# Varying a nanobody against bacterial steroid delta-isomerase

The starting design was a nanobody (VHH) that sat against a helix of a bacterial steroid delta-isomerase, with its CDR3 loop reaching the neighbouring strands. All structures and binding outcomes here were computed, and none was measured.

Target sequence: MTDGASQGAMKAALQAYVDGINRGDAQAVIALFADDAVIEDPVGTPPKRGREIIDWFHQAVAMGAHLVPIGPPRGSHGNAAALAFIVTTDWEGERTSIHSLDTCLFDGMGKIVELKG

Starting design: EVQLLESGGGEVQPGGSLRLSCAASGFTFSDAAMHWYRQAPGKQREWVSTITSSGFKTYASSVKGRFTISRDNAKNTLYLQMSSLRAEDTAVYYCAKPRSPFDFGPEYMYWGQGTLVTVKP

Numbering runs sequentially along each chain and follows no antibody scheme.

On the target's helix, binder W47 lay against D55, H58 and Q59, while binder F104 met W56, Q59, A60 and M63. Binder Y37 and S61 hydrogen-bonded to target Q59 and R51, respectively. CDR2 gathered around target A62, and binder A33 touched target M63.

On the strands, binder F102 contacted target V87, T89, T96, S97 and I98, and binder P98 and P101 rested against target W91. Binder D31 and K97 met target E92 in the adjoining loop. Each variant was compared with the working design, meaning the best design up to that point.

## F102L

F102L produced weaker predicted binding. The CDR3 phenylalanine had covered the target's strands around V87 and I98, whereas the leucine variant could not be placed reliably. Leucine is also hydrophobic, so the patch probably needed the particular size and shape of the phenyl ring.

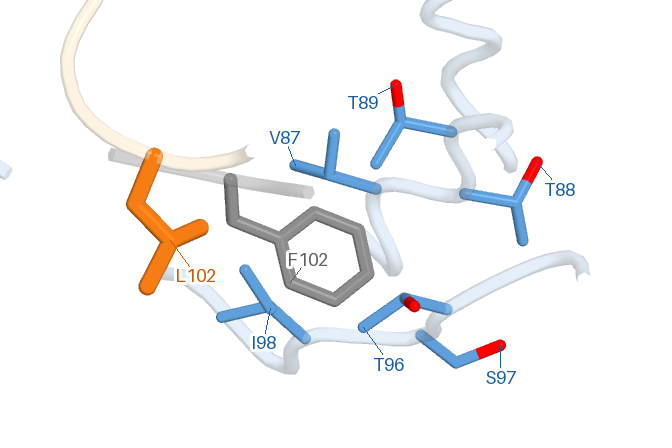
F102L near target V87, T89, T96 and I98, with the old side chain gray, the new one orange and target residues blue. Only one of the repeated predictions is pictured each time, with dashes for its possible hydrogen bonds; the text follows the consensus of the predictions, so the two can differ.

## A33W/P101I

A33W/P101I weakened the modelled interaction. Binder A33 in CDR1 had touched target M63, and P101 in CDR3 had touched target W91, but no dependable pose emerged after mutation. Tryptophan may have crowded the helix, or losing proline may have loosened the loop; the two effects could not be separated.

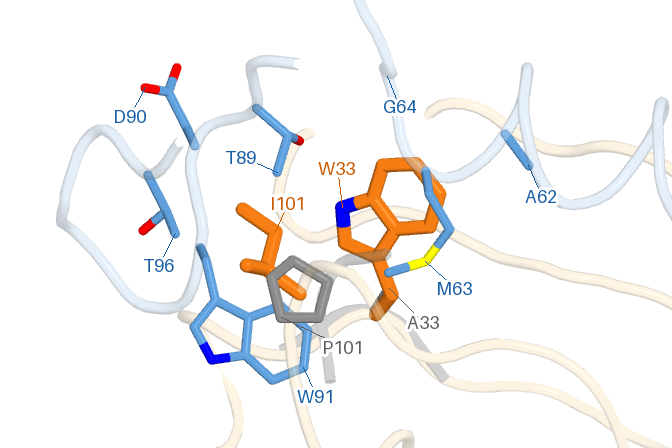
A33W/P101I laid onto the working design's pose, near target A62, M63 and W91.

## A32G/R99F

Swapping in A32G/R99F left a weaker predicted binder, with no well-defined pose. Binder A32 and R99 had only grazed target E92 and W91, respectively, so direct contacts did not explain the loss. Added flexibility in CDR1 or a new aromatic group in CDR3 might have altered the loop shapes.

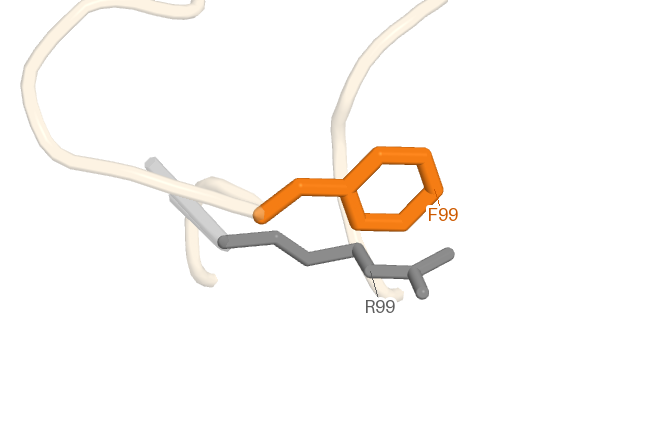
R99F, with no target residue close enough to be drawn.

## F102Y

Against the working design, F102Y likely lost on predicted binding. The fit of binder F102 on the target's strands gave way to an uncertain placement. Tyrosine adds only a hydroxyl, suggesting that the patch around target V87 and I98 lacked either room or a polar partner for it.

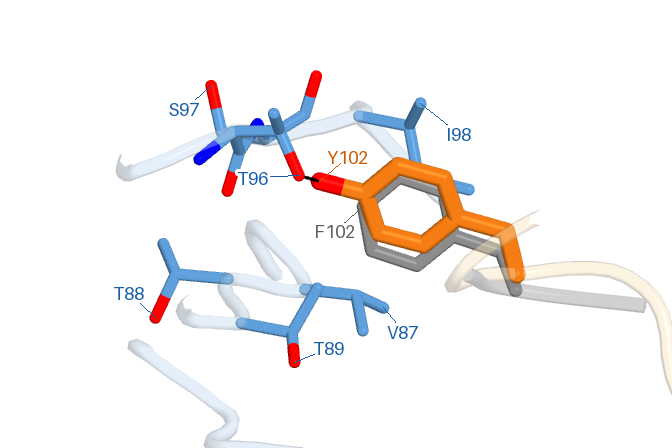
F102Y beside target V87, T89, T96 and I98.

## F102I

The predicted result of F102I was weaker binding. None of the phenylalanine's contacts with the target's strands could be assigned confidently to isoleucine. Its branched side chain lacks a flat face, and together with leucine and tyrosine it pointed to a site closely matched to phenylalanine.

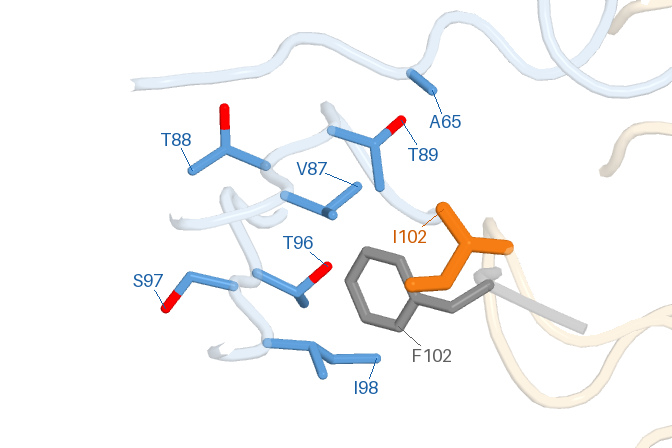
F102I among target A65, V87, T89 and I98.

## T52I/P101Y

T52I/P101Y was computed to weaken the interaction. Binder T52 in CDR2 had rested on target A62 and binder P101 on target W91, but the variant had no trustworthy pose. Tyrosine adds bulk and releases proline's backbone constraint, a possible cause, although this pair alone could not identify the responsible mutation.

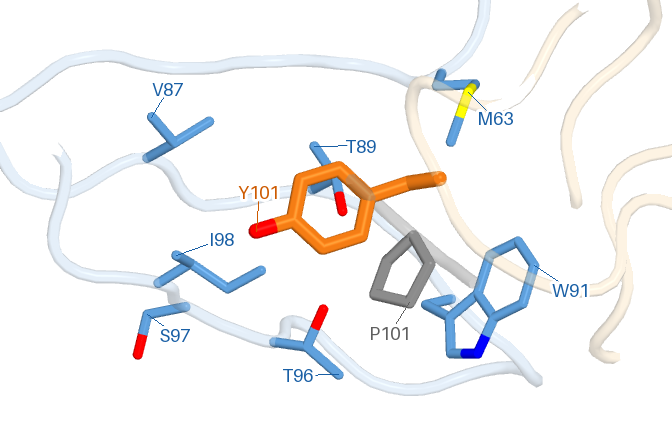
P101Y near target M63, T89, W91 and T96.

## P101W

Introducing P101W left the nanobody a weaker binder in the prediction. Proline's contact with target W91 was replaced by an unresolved arrangement. This single mutation showed that position 101 was sensitive in itself, perhaps because a compact, rigid residue helped aim the neighbouring binder F102.

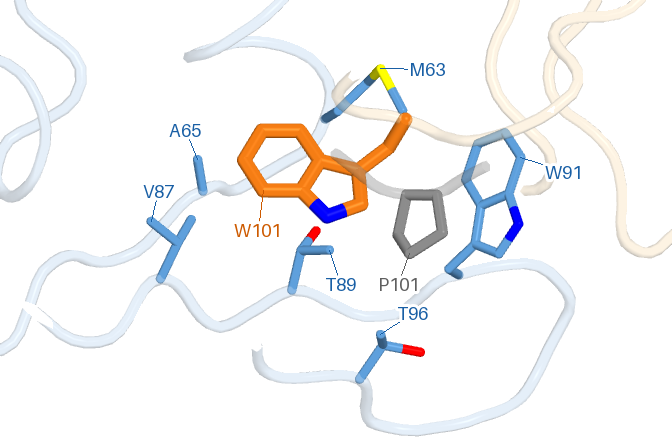
P101W near target M63, V87, T89 and W91.

## P101A/F102I

P101A/F102I likely fell behind the working design in modelled binding. The original residues had covered target W91 and the adjacent strand patch, while their replacements could not be located with confidence. Since F102I was unfavourable alone, the result said little about alanine at 101.

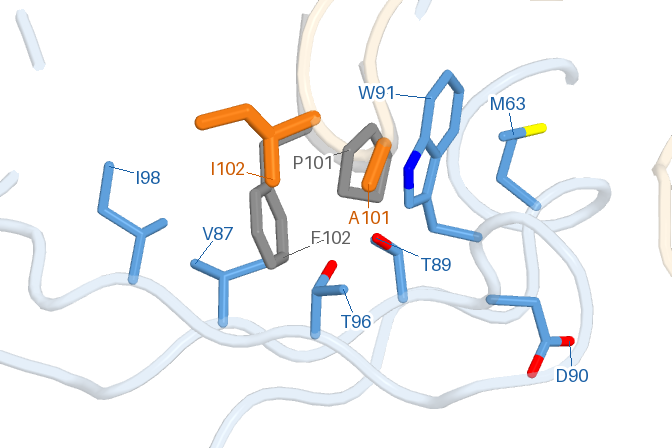
P101A/F102I beside target V87, T89, W91 and I98.

## P98V/R99I

P98V/R99I gave weaker computed binding. Binder P98 had lain against target M63 and W91, with R99 only brushing W91, and the variant found no convincing pose. Consecutive β-branched residues may have distorted CDR3. The starting sequence remained the working design.

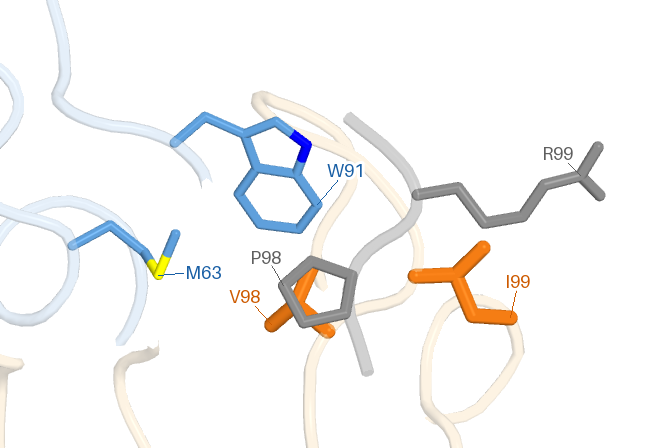
P98V/R99I with target M63 and W91.

## D31R/T52I

D31R/T52I strengthened the predicted interaction, and both mutations were carried forward. Binder D31 had placed a negative charge against target E92. R31 kept that contact and added a hydrogen bond to the E92 backbone, plausibly suiting this acidic loop better. Binder I52 made only marginal contact with target A62, where threonine had rested.

Elsewhere, binder H35 gained packing and a hydrogen bond with target Q59, and target R51 exchanged its hydrogen bond with binder S61 for a salt bridge with binder E46. Neither mutation could take sole credit, although tolerance of T52I here cast suspicion on P101Y in the earlier pair.

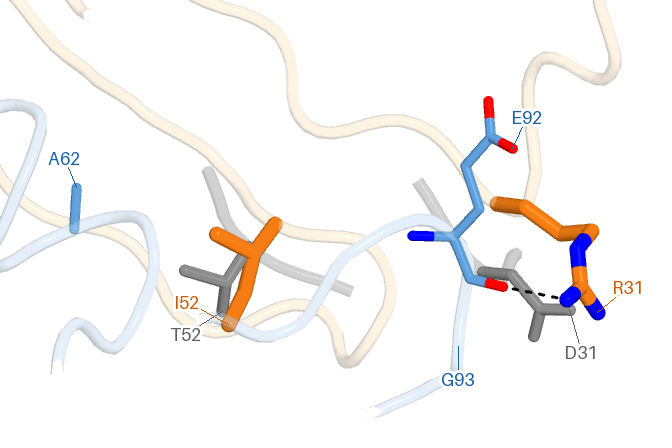
D31R/T52I with target A62, E92 and G93.

## P98R/Y108N

Swapping in P98R/Y108N made a stronger predicted binder, which became the working design. Binder P98 had contacted target M63 and W91; R98 kept W91 and reached target Q59, packing against it and forming a hydrogen bond. Binder Y108 had touched target T45, whereas N108 had no consistent partner.

Target Q59 also gained a hydrogen bond from binder T50, while losing its bond to binder Y37 and its packing with H35 and M109. Arginine's long stem and polar tip may have suited a site between a tryptophan and a glutamine, but its contribution was not isolated.

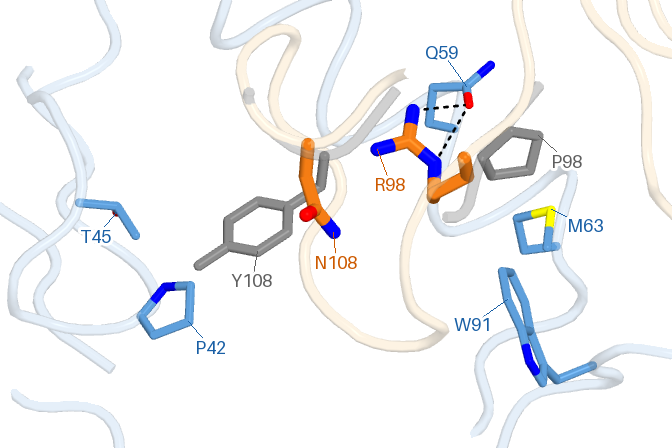
P98R/Y108N near target T45, Q59, M63 and W91.

## D103N

Against the working design, D103N likely won on predicted binding, and it was retained. Both the old and new CDR3 residues lay against target P42, so the contacts did not explain the gain. Asparagine removes a negative charge with little change in size, which may have helped near target D41.

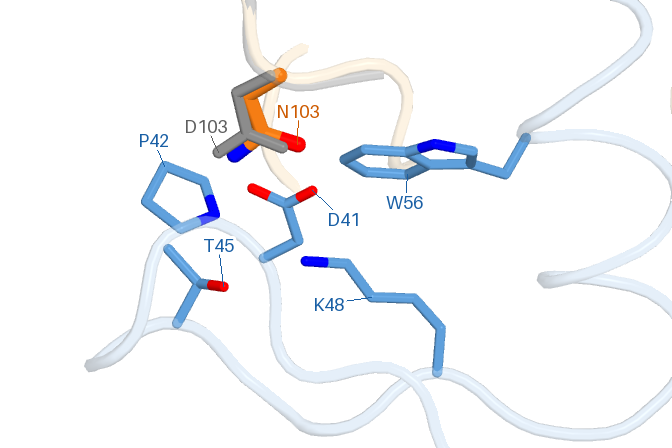
D103N near target D41, P42, K48 and W56.

## R98Y/P106N

R98Y/P106N produced essentially unaltered predicted binding and was not adopted. Binder Y98 lost arginine's hydrogen bond to target Q59 but contacted Q59, M63 and W91, while binder Y37 regained its bond to Q59. Binder N106 only skimmed target E52, where proline had packed. Gains and losses may have cancelled.

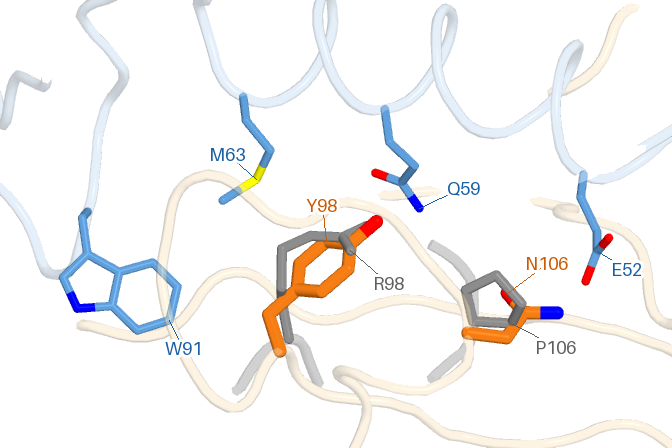
R98Y/P106N with target E52, Q59, M63 and W91.

## R99L

R99L left the modelled interaction about the same, so the working design kept arginine. Either side chain scarcely reached target W91, consistent with a peripheral position. A salt bridge appeared between binder R31 and target E94, as did a contact between binder F104 and target T89, without an evident net benefit.

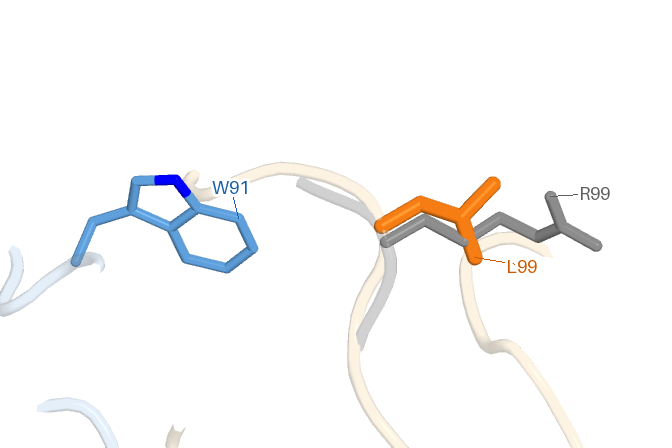
R99L beside target W91.

## E107D

Introducing E107D left the nanobody a stronger predicted binder, and the mutation was kept. Like glutamate, the CDR3 aspartate rested against target P46 and formed a salt bridge with target K48. Binder N103 gained contact with target W56, while binder K97 lost its salt bridge to target E92. The shorter side chain may have let the loop settle differently while preserving its own charge pair.

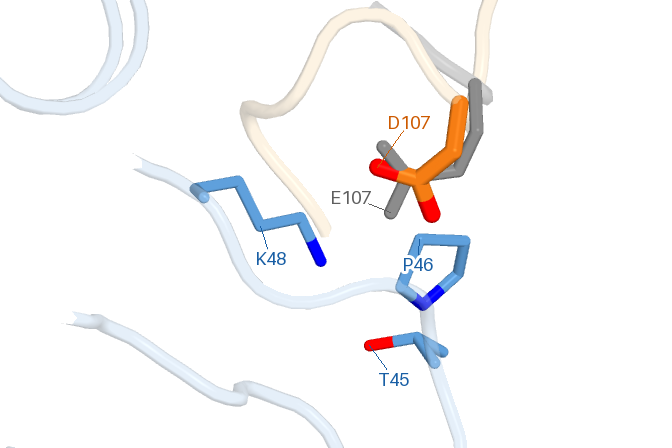
E107D with target T45, P46 and K48.

## K97I/F104I

K97I/F104I lost to the working design by a large margin in predicted binding and was set aside. Binder K97 had by then only grazed target W91 and E92, but F104 had covered target W56, Q59, A60 and M63. The variant yielded no reliable pose. Losing the aromatic ring against the helix was a plausible cause, though K97I could also have contributed.

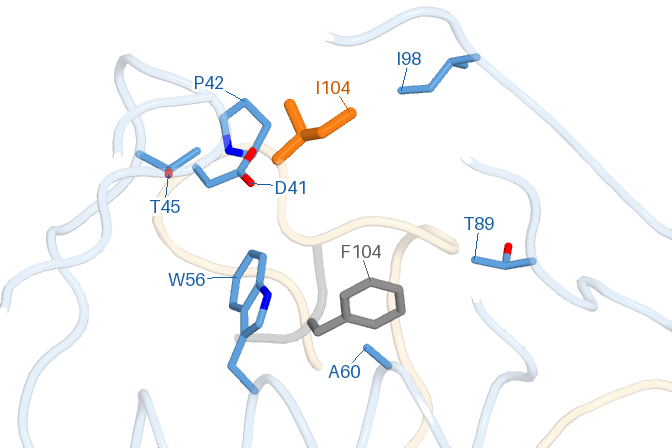
F104I laid onto the working design's pose, near target P42, W56, A60 and T89.

## The final design: D31R/T52I/P98R/D103N/E107D/Y108N

The best design overall was the one completed by E107D. Its predicted binding was far better than that of the start, and its interface was modelled with confidence.

Final design: EVQLLESGGGEVQPGGSLRLSCAASGFTFSRAAMHWYRQAPGKQREWVSTIISSGFKTYASSVKGRFTISRDNAKNTLYLQMSSLRAEDTAVYYCAKRRSPFNFGPDNMYWGQGTLVTVKP

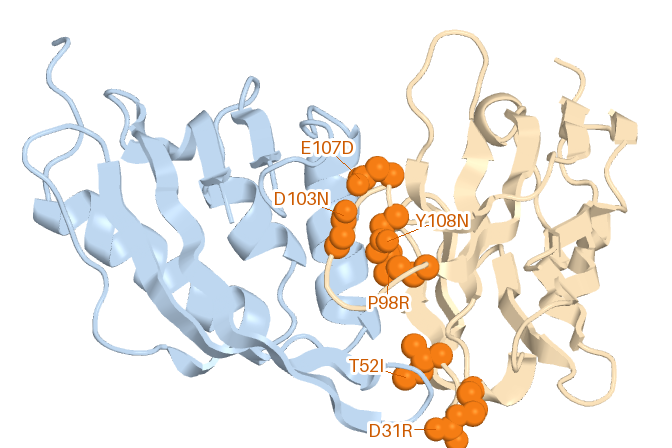
The whole final complex, with the target pale blue, the binder pale orange and side chains that differ from the start as orange spheres.

## What this target wants from a binder

The predictions favoured a nonpolar core in CDR3: phenylalanine at 102 on the strands around target V87 and I98, phenylalanine at 104 on the helix around target W56 and M63, and proline at 101 against target W91. Binder position 98 accommodated arginine or tyrosine, each able to span target Q59 and W91.

Around that core, the favoured designs matched the target's charges and polar groups. They placed arginine at 31 by target E92 and E94, neutral asparagine at 103 by target P42, and a short acidic side chain at 107 against target K48. Binder H35 and T50 hydrogen-bonded to target Q59. The framework also took part, with binder Q44 and E46 engaging target R51 and binder W47 engaging target D55 and H58, although these positions were never varied.

The predictions argued against leucine, isoleucine or tyrosine at binder position 102 and against bulky replacements at 101. On the less direct evidence of paired mutations, they also favoured keeping F104 and a small residue at 33, and avoiding A32G/R99F and P98V/R99I.